# A helical minibinder against an ankyrin repeat protein

Target, an ankyrin repeat domain-containing protein from the Bacteroidota/Chlorobiota group: MKKIIFTLLILISGFLKAQNTAVFEAARTNDLKTIENFIKEGNDINLLNSSGYSLLILSVYNNNYEVASYLISQKANLDIQDSSGNSALMGACFKGYSSLVELLLIHKASPDLVNYNKANALFFAATFGQVKCVEILLKYKINTHQKDIFGKTALDYALNQENDSIVSLLK

Starting binder, 74 residues: MSEEEKKVFEEMAEELRRLIAEVEEAKRTGEKEELYDKGPSIGEKAQVYREIAKSSDPEVKKLANALLKLLKEV

The two are predicted to dock like this:
């Protein structure tokens, strides 16, 4: 009896681990159906994988608008930060996914979050030359005076990179 | 430069070379999923290492700039 119960617990643990792996892969690959089923079954929408990524973070980092939009409609926490302190908004700004940047900000993702280097999303947009994302962030009143751990602002990095468009927007 | 500082910069350079190789491999094979997940943290690590090295270790600065350029191309 006790051996059968332990064997069942091991099998259940393996099944749950496999299911969670599948849902994180679904977020990476824009598999909306798998995401919908996972959420409708009452699972935690804010579940983190072993690397600290949420379903929303993975969908945004991989430019999966449909999954991201669904998760937002289901009230996913927009402000979860990964193991480096990076949010979905920061990752969208890193790659220039401007439609996702606007989607997150319309639904009240916090523009004021900072990662562990005290950089907000504007640092990512400015550092990687994402002009459209800078424009959107300014529309949503991001703190342009945020200083990172080196005492530098996003403008300082734009000046150093000689990105005239971003310098013009941040001056 | 102290022996401890040299060792730290050597460790930074080795990490940057490994990351460059990972990004180049993902680009070559088209298997970019891990790169997309880690992209923001890799990019910021390169930026941080570049700022730490500045003029003190030209190799770290060179590798950090190379990684940042690679990440923009992906």
């Amino acid at each position: 009896m006790k051996k059968i119960i332990f064997t069942l617990l091991i099998l259940i643990s393996g099944f749950l681990k496999a299911q969670n792996t599948a849902v994180f892969e679904a977020a990476r690959t824009n598999d909306l159906k798998t995401i919908e089923n996972f959420i409708k079954e009452g699972n935690d929408i804010n579940l983190l994988n072993s690397s600290g990524y949420s379903l929303l973070i993975l969908s945004v980092y991989n430019n999966n608008y449909e999954v991201a939009s669904y998760l937002i409609s289901q009230k996913a926490n927009l402000d979860i930060q990964d193991s480096s302190g990076n949010s979905a908004l920061m990752g969208a700004c890193f790659k220039g996914y401007s439609s996702l940047v606007e989607l997150l900000l319309i639904h009240k993702a916090s523009p004021d979050l900072v990662n562990y280097n005290k950089a907000n999303a504007l640092f990512f947009a400015a550092t990687f030359g994402q002009v459209k994302c800078v424009e959107i962030l300014l529309k949503y009143k991001i703190n342009t005076h945020q200083k990172d751990i080196f005492g530098k602002t996003a403008l300082d990095y734009a000046l150093n990179q000689e990105n005239d468009s971003i310098v013009s927007l941040l001056k | 430069m102290s022996e401890e500082e040299k060792k730290v910069f050597e460790e930074m350079a080795e990490e940057l070379r490994r990351l460059i190789a990972e990004v180049e491999e993902a680009k070559r094979t088209g298997e970019k999923e891990e790169l997309y997940d880690k992209g923001p943290s890799i990019g910021e690590k390169a930026q941080v290492y570049r700022e730490i090295a500045k003029s003190s270790d030209p190799e770290v600065k060179k590798l950090a700039n190379a990684l940042l350029k690679l990440l923009k191309e992906v």

The target site is rich in aromatic residues, including Tyr53, Tyr61, Phe94, Phe124, Phe128, Phe150 and Tyr157. Among them lie polar groups such as Asn62, Asn115, Asn117 and Thr127, and the basic side chains of Arg28, Lys95 and Lys152. The binder lays its second helix along this surface, while its third helix reaches target Phe94 and Phe128.

All structures and binding outcomes described here come from computation, and none has been measured. Each design is made from the best design so far and compared with it.

## Around target Phe94 and Phe150

G39I is expected to be a weaker binder than the starting design. Binder Gly39, in the second helix, only grazes target Phe94. Isoleucine could in principle add hydrophobic contact with that ring, but the variant has no reliable modelled pose. One possibility is that the position has too little room for a branched side chain.

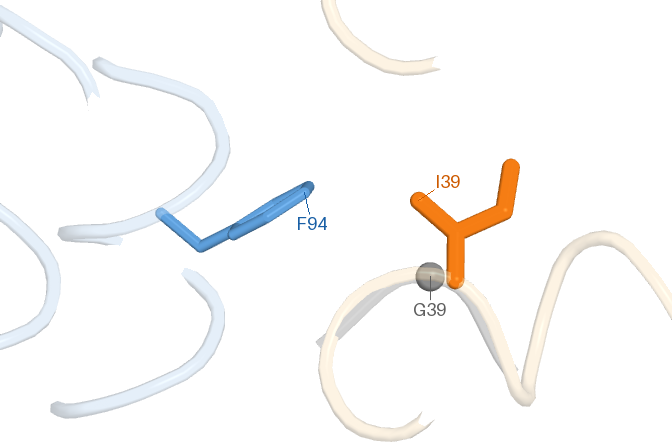
G39I beside target Phe94, with the old side chain in gray, the new one in orange and target residues in blue. Each close-up shows one of several predicted models, with close polar atoms joined by dashes; the text follows the consensus of the predictions, so the two can differ.

With G39P, predicted binding is greatly reduced. The light touch of binder Gly39 on target Phe94 again gives way to an uncertain binding mode. Proline, like isoleucine, adds bulk where glycine has none. It also lacks the amide hydrogen used in helical hydrogen bonding, which may explain the larger penalty.

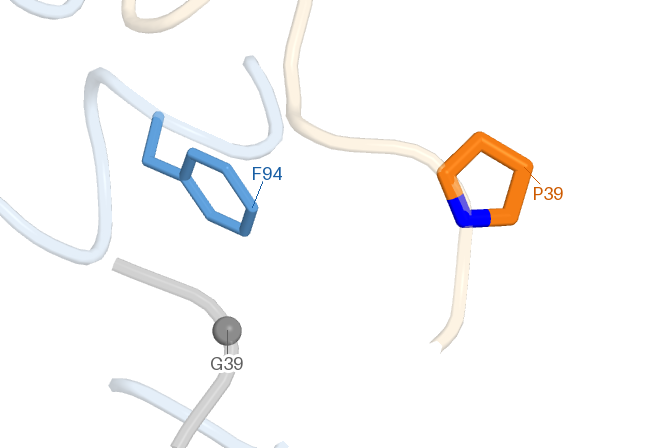
G39P laid onto the earlier design's pose, near target Phe94.

E51W underperforms in silico. Binder Glu51, near the end of the second helix, rests against target Phe150 and Lys152 and forms a salt bridge with the lysine. Tryptophan offers a broad face for packing but no negative charge, and the complex is no longer predicted with confidence. The lost ion pair is a plausible cause, as is the added bulk.

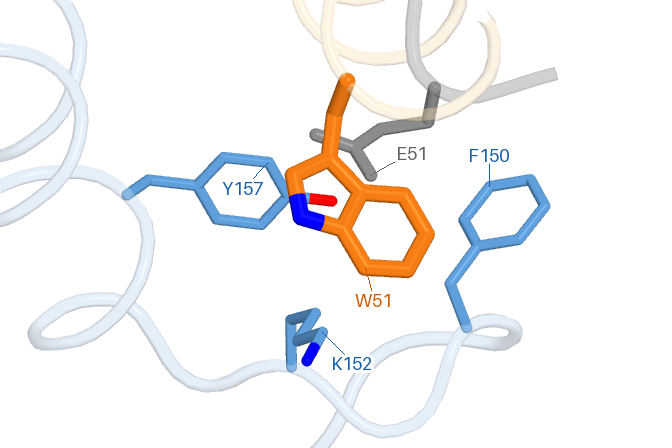
E51W with target Phe150, Lys152 and Tyr157.

Predicted affinity is lower for L71F. Binder Leu71, in the third helix, packs against target Phe94. Phenylalanine keeps the position hydrophobic, yet no dependable pose emerges. This suggests that the shape of leucine suits the space better than a larger, flat ring.

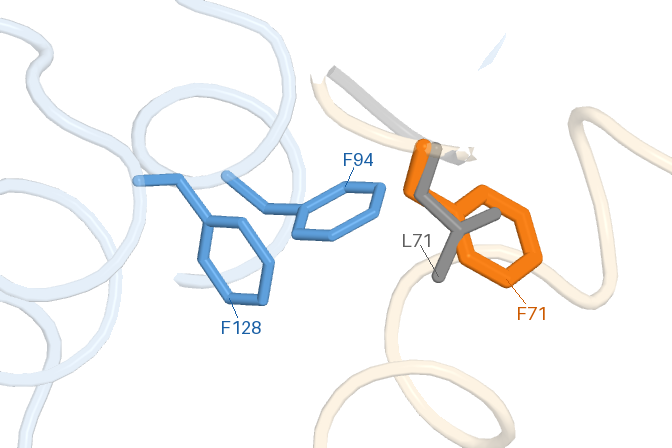
L71F with target Phe94 and Phe128.

## Beside target Lys152

The modelled interface deteriorates sharply with E51R. The mutation replaces the binder glutamate that pairs with target Lys152 by a positively charged arginine. An attraction would thus become a repulsion, although the variant's placement is too uncertain to show its contacts.

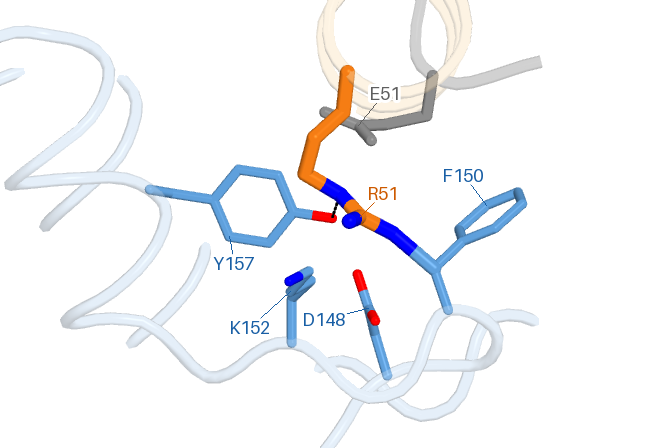
E51R with target Asp148, Phe150, Lys152 and Tyr157.

E51K is expected to be a much weaker binder. Lysine has an aliphatic stem that could lie on target Phe150, as binder Glu51 does, but it also brings a positive charge toward target Lys152. No trustworthy pose is found. Both basic residues fare worse than neutral tryptophan, consistent with charge reversal costing more than charge removal.

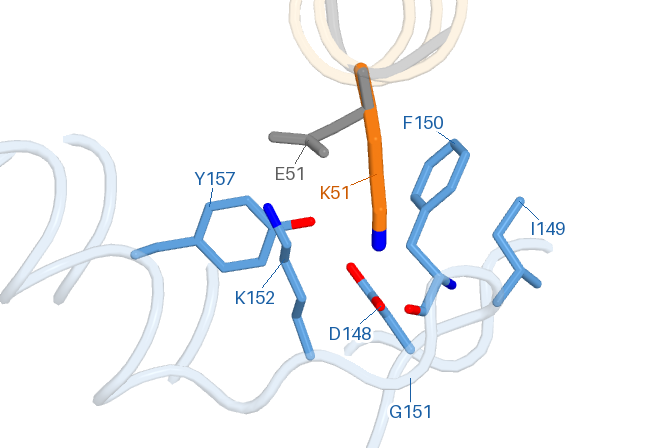
E51K laid onto the earlier design's pose, with nearby target residues including Phe150, Lys152 and Tyr157.

## Along the aromatic face

P40A underperforms by a wide margin in silico. Binder Pro40, in the second helix, nestles against target Tyr61, Gly91 and Phe94. Alanine is normally the better helix former, but here the binder loses its well-defined placement. The proline ring probably supplies a compact surface that fits between the aromatic groups, and it may also shape the local backbone.

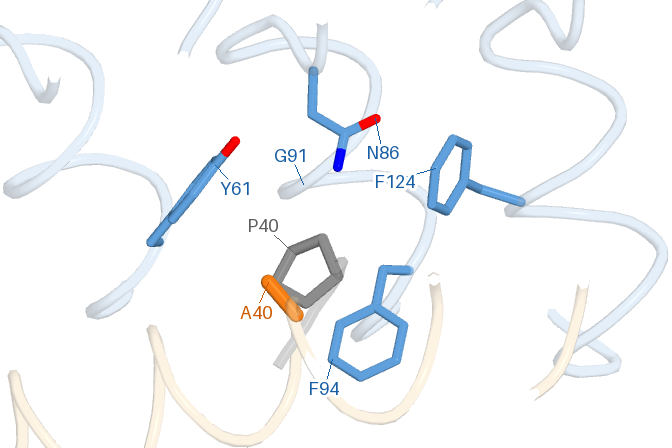
P40A laid onto the earlier design's pose, with target Tyr61, Asn86, Gly91, Phe94 and Phe124.

For K72F, predicted affinity is far lower. Binder Lys72, in the third helix, lies against target Phe128, a contact that suits the long hydrocarbon portion of lysine. Phenylalanine might seem a natural partner for that ring, but the model cannot settle on a pose. Hydrophobic character alone appears insufficient here.

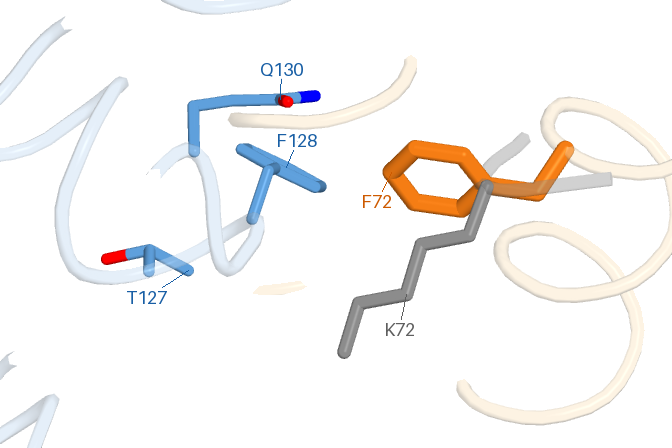
K72F with target Thr127, Phe128 and Gln130.

Predicted binding is also greatly reduced by K72A. Alanine removes most of the binder side chain that covers target Phe128, and the docking is again uncertain. Since both a large and a small nonpolar residue do poorly, the position may depend on lysine's combination of reach, flexibility and a charged tip.

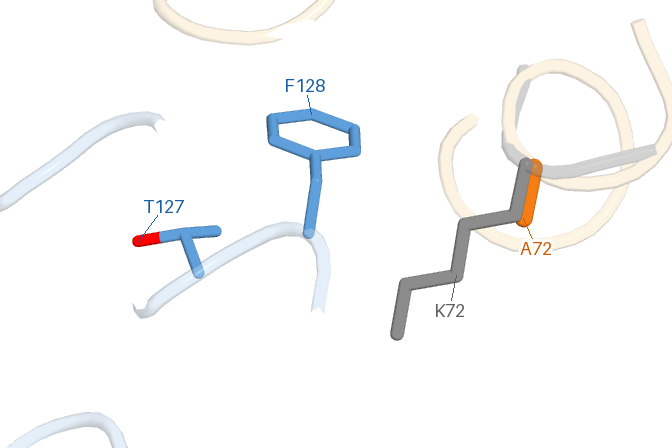
K72A laid onto the earlier design's pose, with target Thr127 and Phe128.

With E51D, the modelled interface deteriorates markedly. Aspartate keeps the negative charge of binder Glu51 but is one methylene shorter, and it yields no reliable pose. It may fall short of target Lys152, offer less surface to Phe150, or support the helix less well. Charge alone cannot explain this position, since aspartate fares worse than tryptophan. Glutamate seems to provide both the length and the charge that fit.

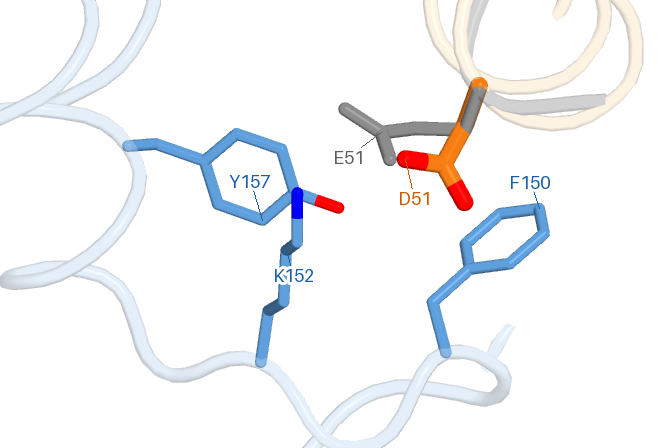
E51D laid onto the earlier design's pose, with target Phe150, Lys152 and Tyr157.

G43L is expected to be a far weaker binder. Binder Gly43, a helical turn beyond Pro40, makes only slight contact with target Phe128. With leucine in its place, the binding mode becomes unclear. As at position 39, the absence of a side chain may be what lets the helix approach the target's aromatic rings.

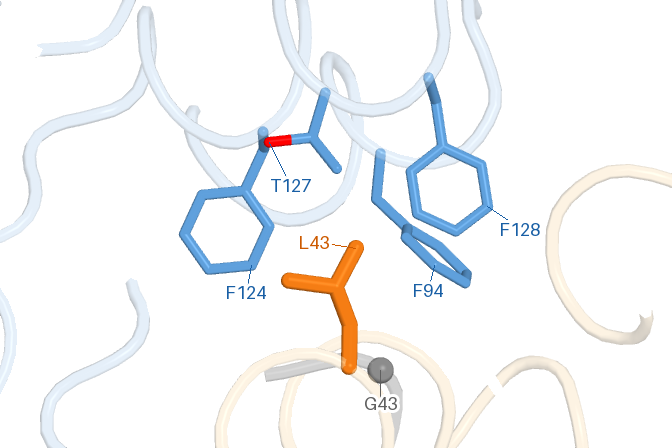
G43L with target Phe94, Phe124, Thr127 and Phe128.

## From target Tyr53 to Phe128

K38E leaves predicted binding essentially unchanged. Binder Lys38, in the second helix, just brushes target Tyr53, and glutamate does the same. Tolerance of a full charge reversal suggests that this side chain contributes little to the interface. The mutation is not carried forward.

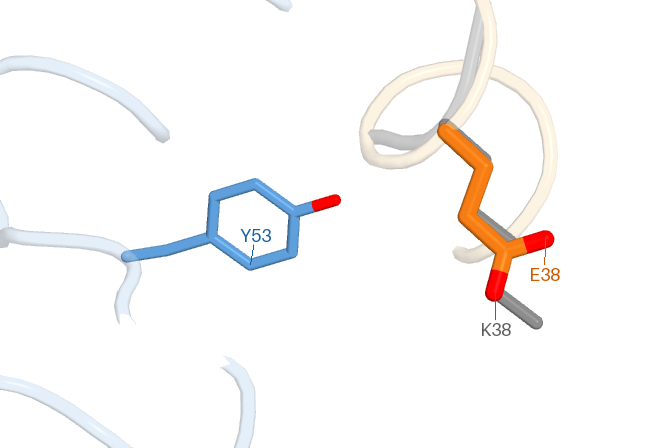
K38E beside target Tyr53.

Q47M performs about the same in silico as the starting design. Binder Gln47, in the second helix, hydrogen bonds to target Thr127 and packs against Thr127 and Tyr157. Methionine gives up the hydrogen bond and the tyrosine contact, lying instead against target Phe124, Thr127 and Phe128. The new nonpolar packing may roughly offset what is lost. The starting design remains the best design so far.

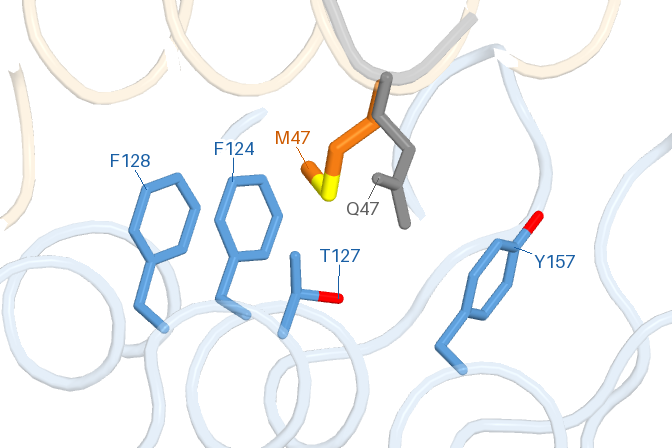
Q47M with target Phe124, Thr127, Phe128 and Tyr157.

Predicted affinity is much higher with E34I, which becomes the best design so far. Neither glutamate nor isoleucine at this position in the binder's second helix makes a persistent contact with the target, so the contacts do not explain the gain. An indirect effect on the binder's own packing or charge is possible.

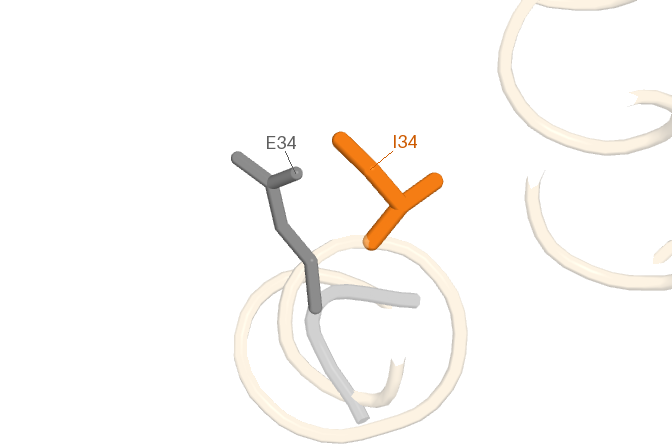
E34I, with no target residue close enough to be drawn.

Predicted binding is improved when L68I is added to the E34I design, and both mutations are kept. At position 68, in the binder's third helix, leucine and isoleucine each pack against target Phe128. The visible difference lies a turn away, where binder Lys72 gains a hydrogen bond to the backbone of Phe128. Branching closer to the main chain may adjust how the helix sits and bring the lysine within reach.

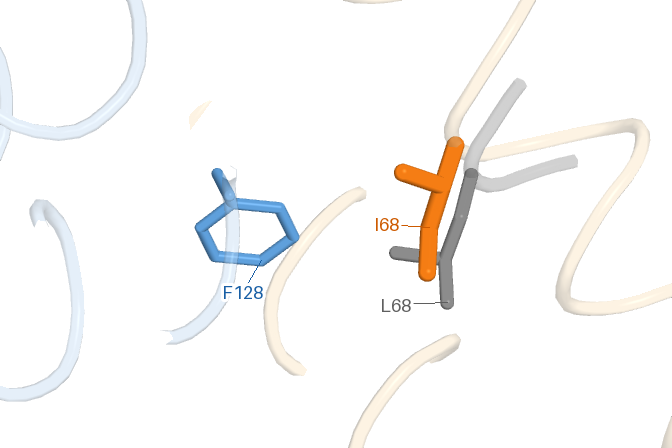
L68I against target Phe128.

## The resulting complex

The best design overall is E34I/L68I. It is expected to be a much stronger binder than the starting design, and its interface is modelled with confidence.

Its sequence: MSEEEKKVFEEMAEELRRLIAEVEEAKRTGEKEILYDKGPSIGEKAQVYREIAKSSDPEVKKLANALIKLLKEV

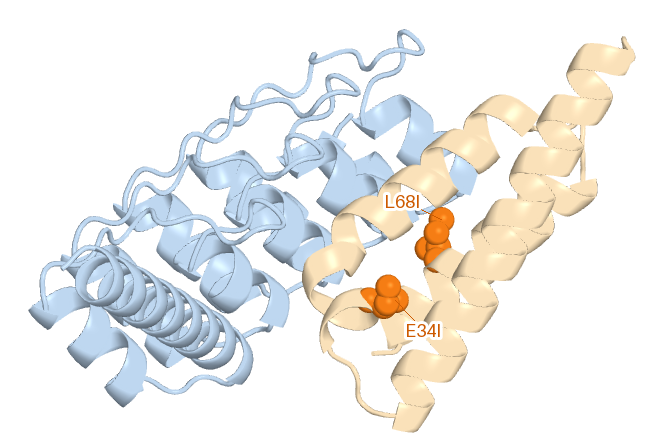
The whole final complex, with the target in pale blue, the binder in pale orange and the side chains changed by E34I/L68I as orange spheres.

## What this target wants from a binder

The predictions favor a second helix that lies close to the aromatic face and carries acidic residues toward the basic side chains at either end. Binder Asp37 forms a salt bridge with target Arg28 and hydrogen bonds to Asn62 and the Tyr53 backbone. Binder Glu44 hydrogen bonds to target Asn115 and Asn117, while binder Val48 and Ile52 cover target Phe150. These positions are not mutated here, so their importance is inferred from contacts alone.

Among the tested binder positions, the models prefer glycine at 39 and 43, proline at 40 against target Tyr61 and Phe94, and glutamate at 51 against target Phe150 and Lys152. In the third helix they favor Ile68 on target Phe128, Leu71 on target Phe94, and Lys72 reaching the Phe128 backbone. Binder Ile34 is strongly favored for reasons the contacts leave open. Position 38 accepts lysine or glutamate, and position 47 accepts glutamine or methionine.

The predictions argue against adding bulk at the two glycines, replacing Pro40 or Lys72 with alanine, and shortening Glu51 or reversing its charge. They also disfavor aromatic residues at binder positions 51, 71 and 72, even though each faces a target phenylalanine.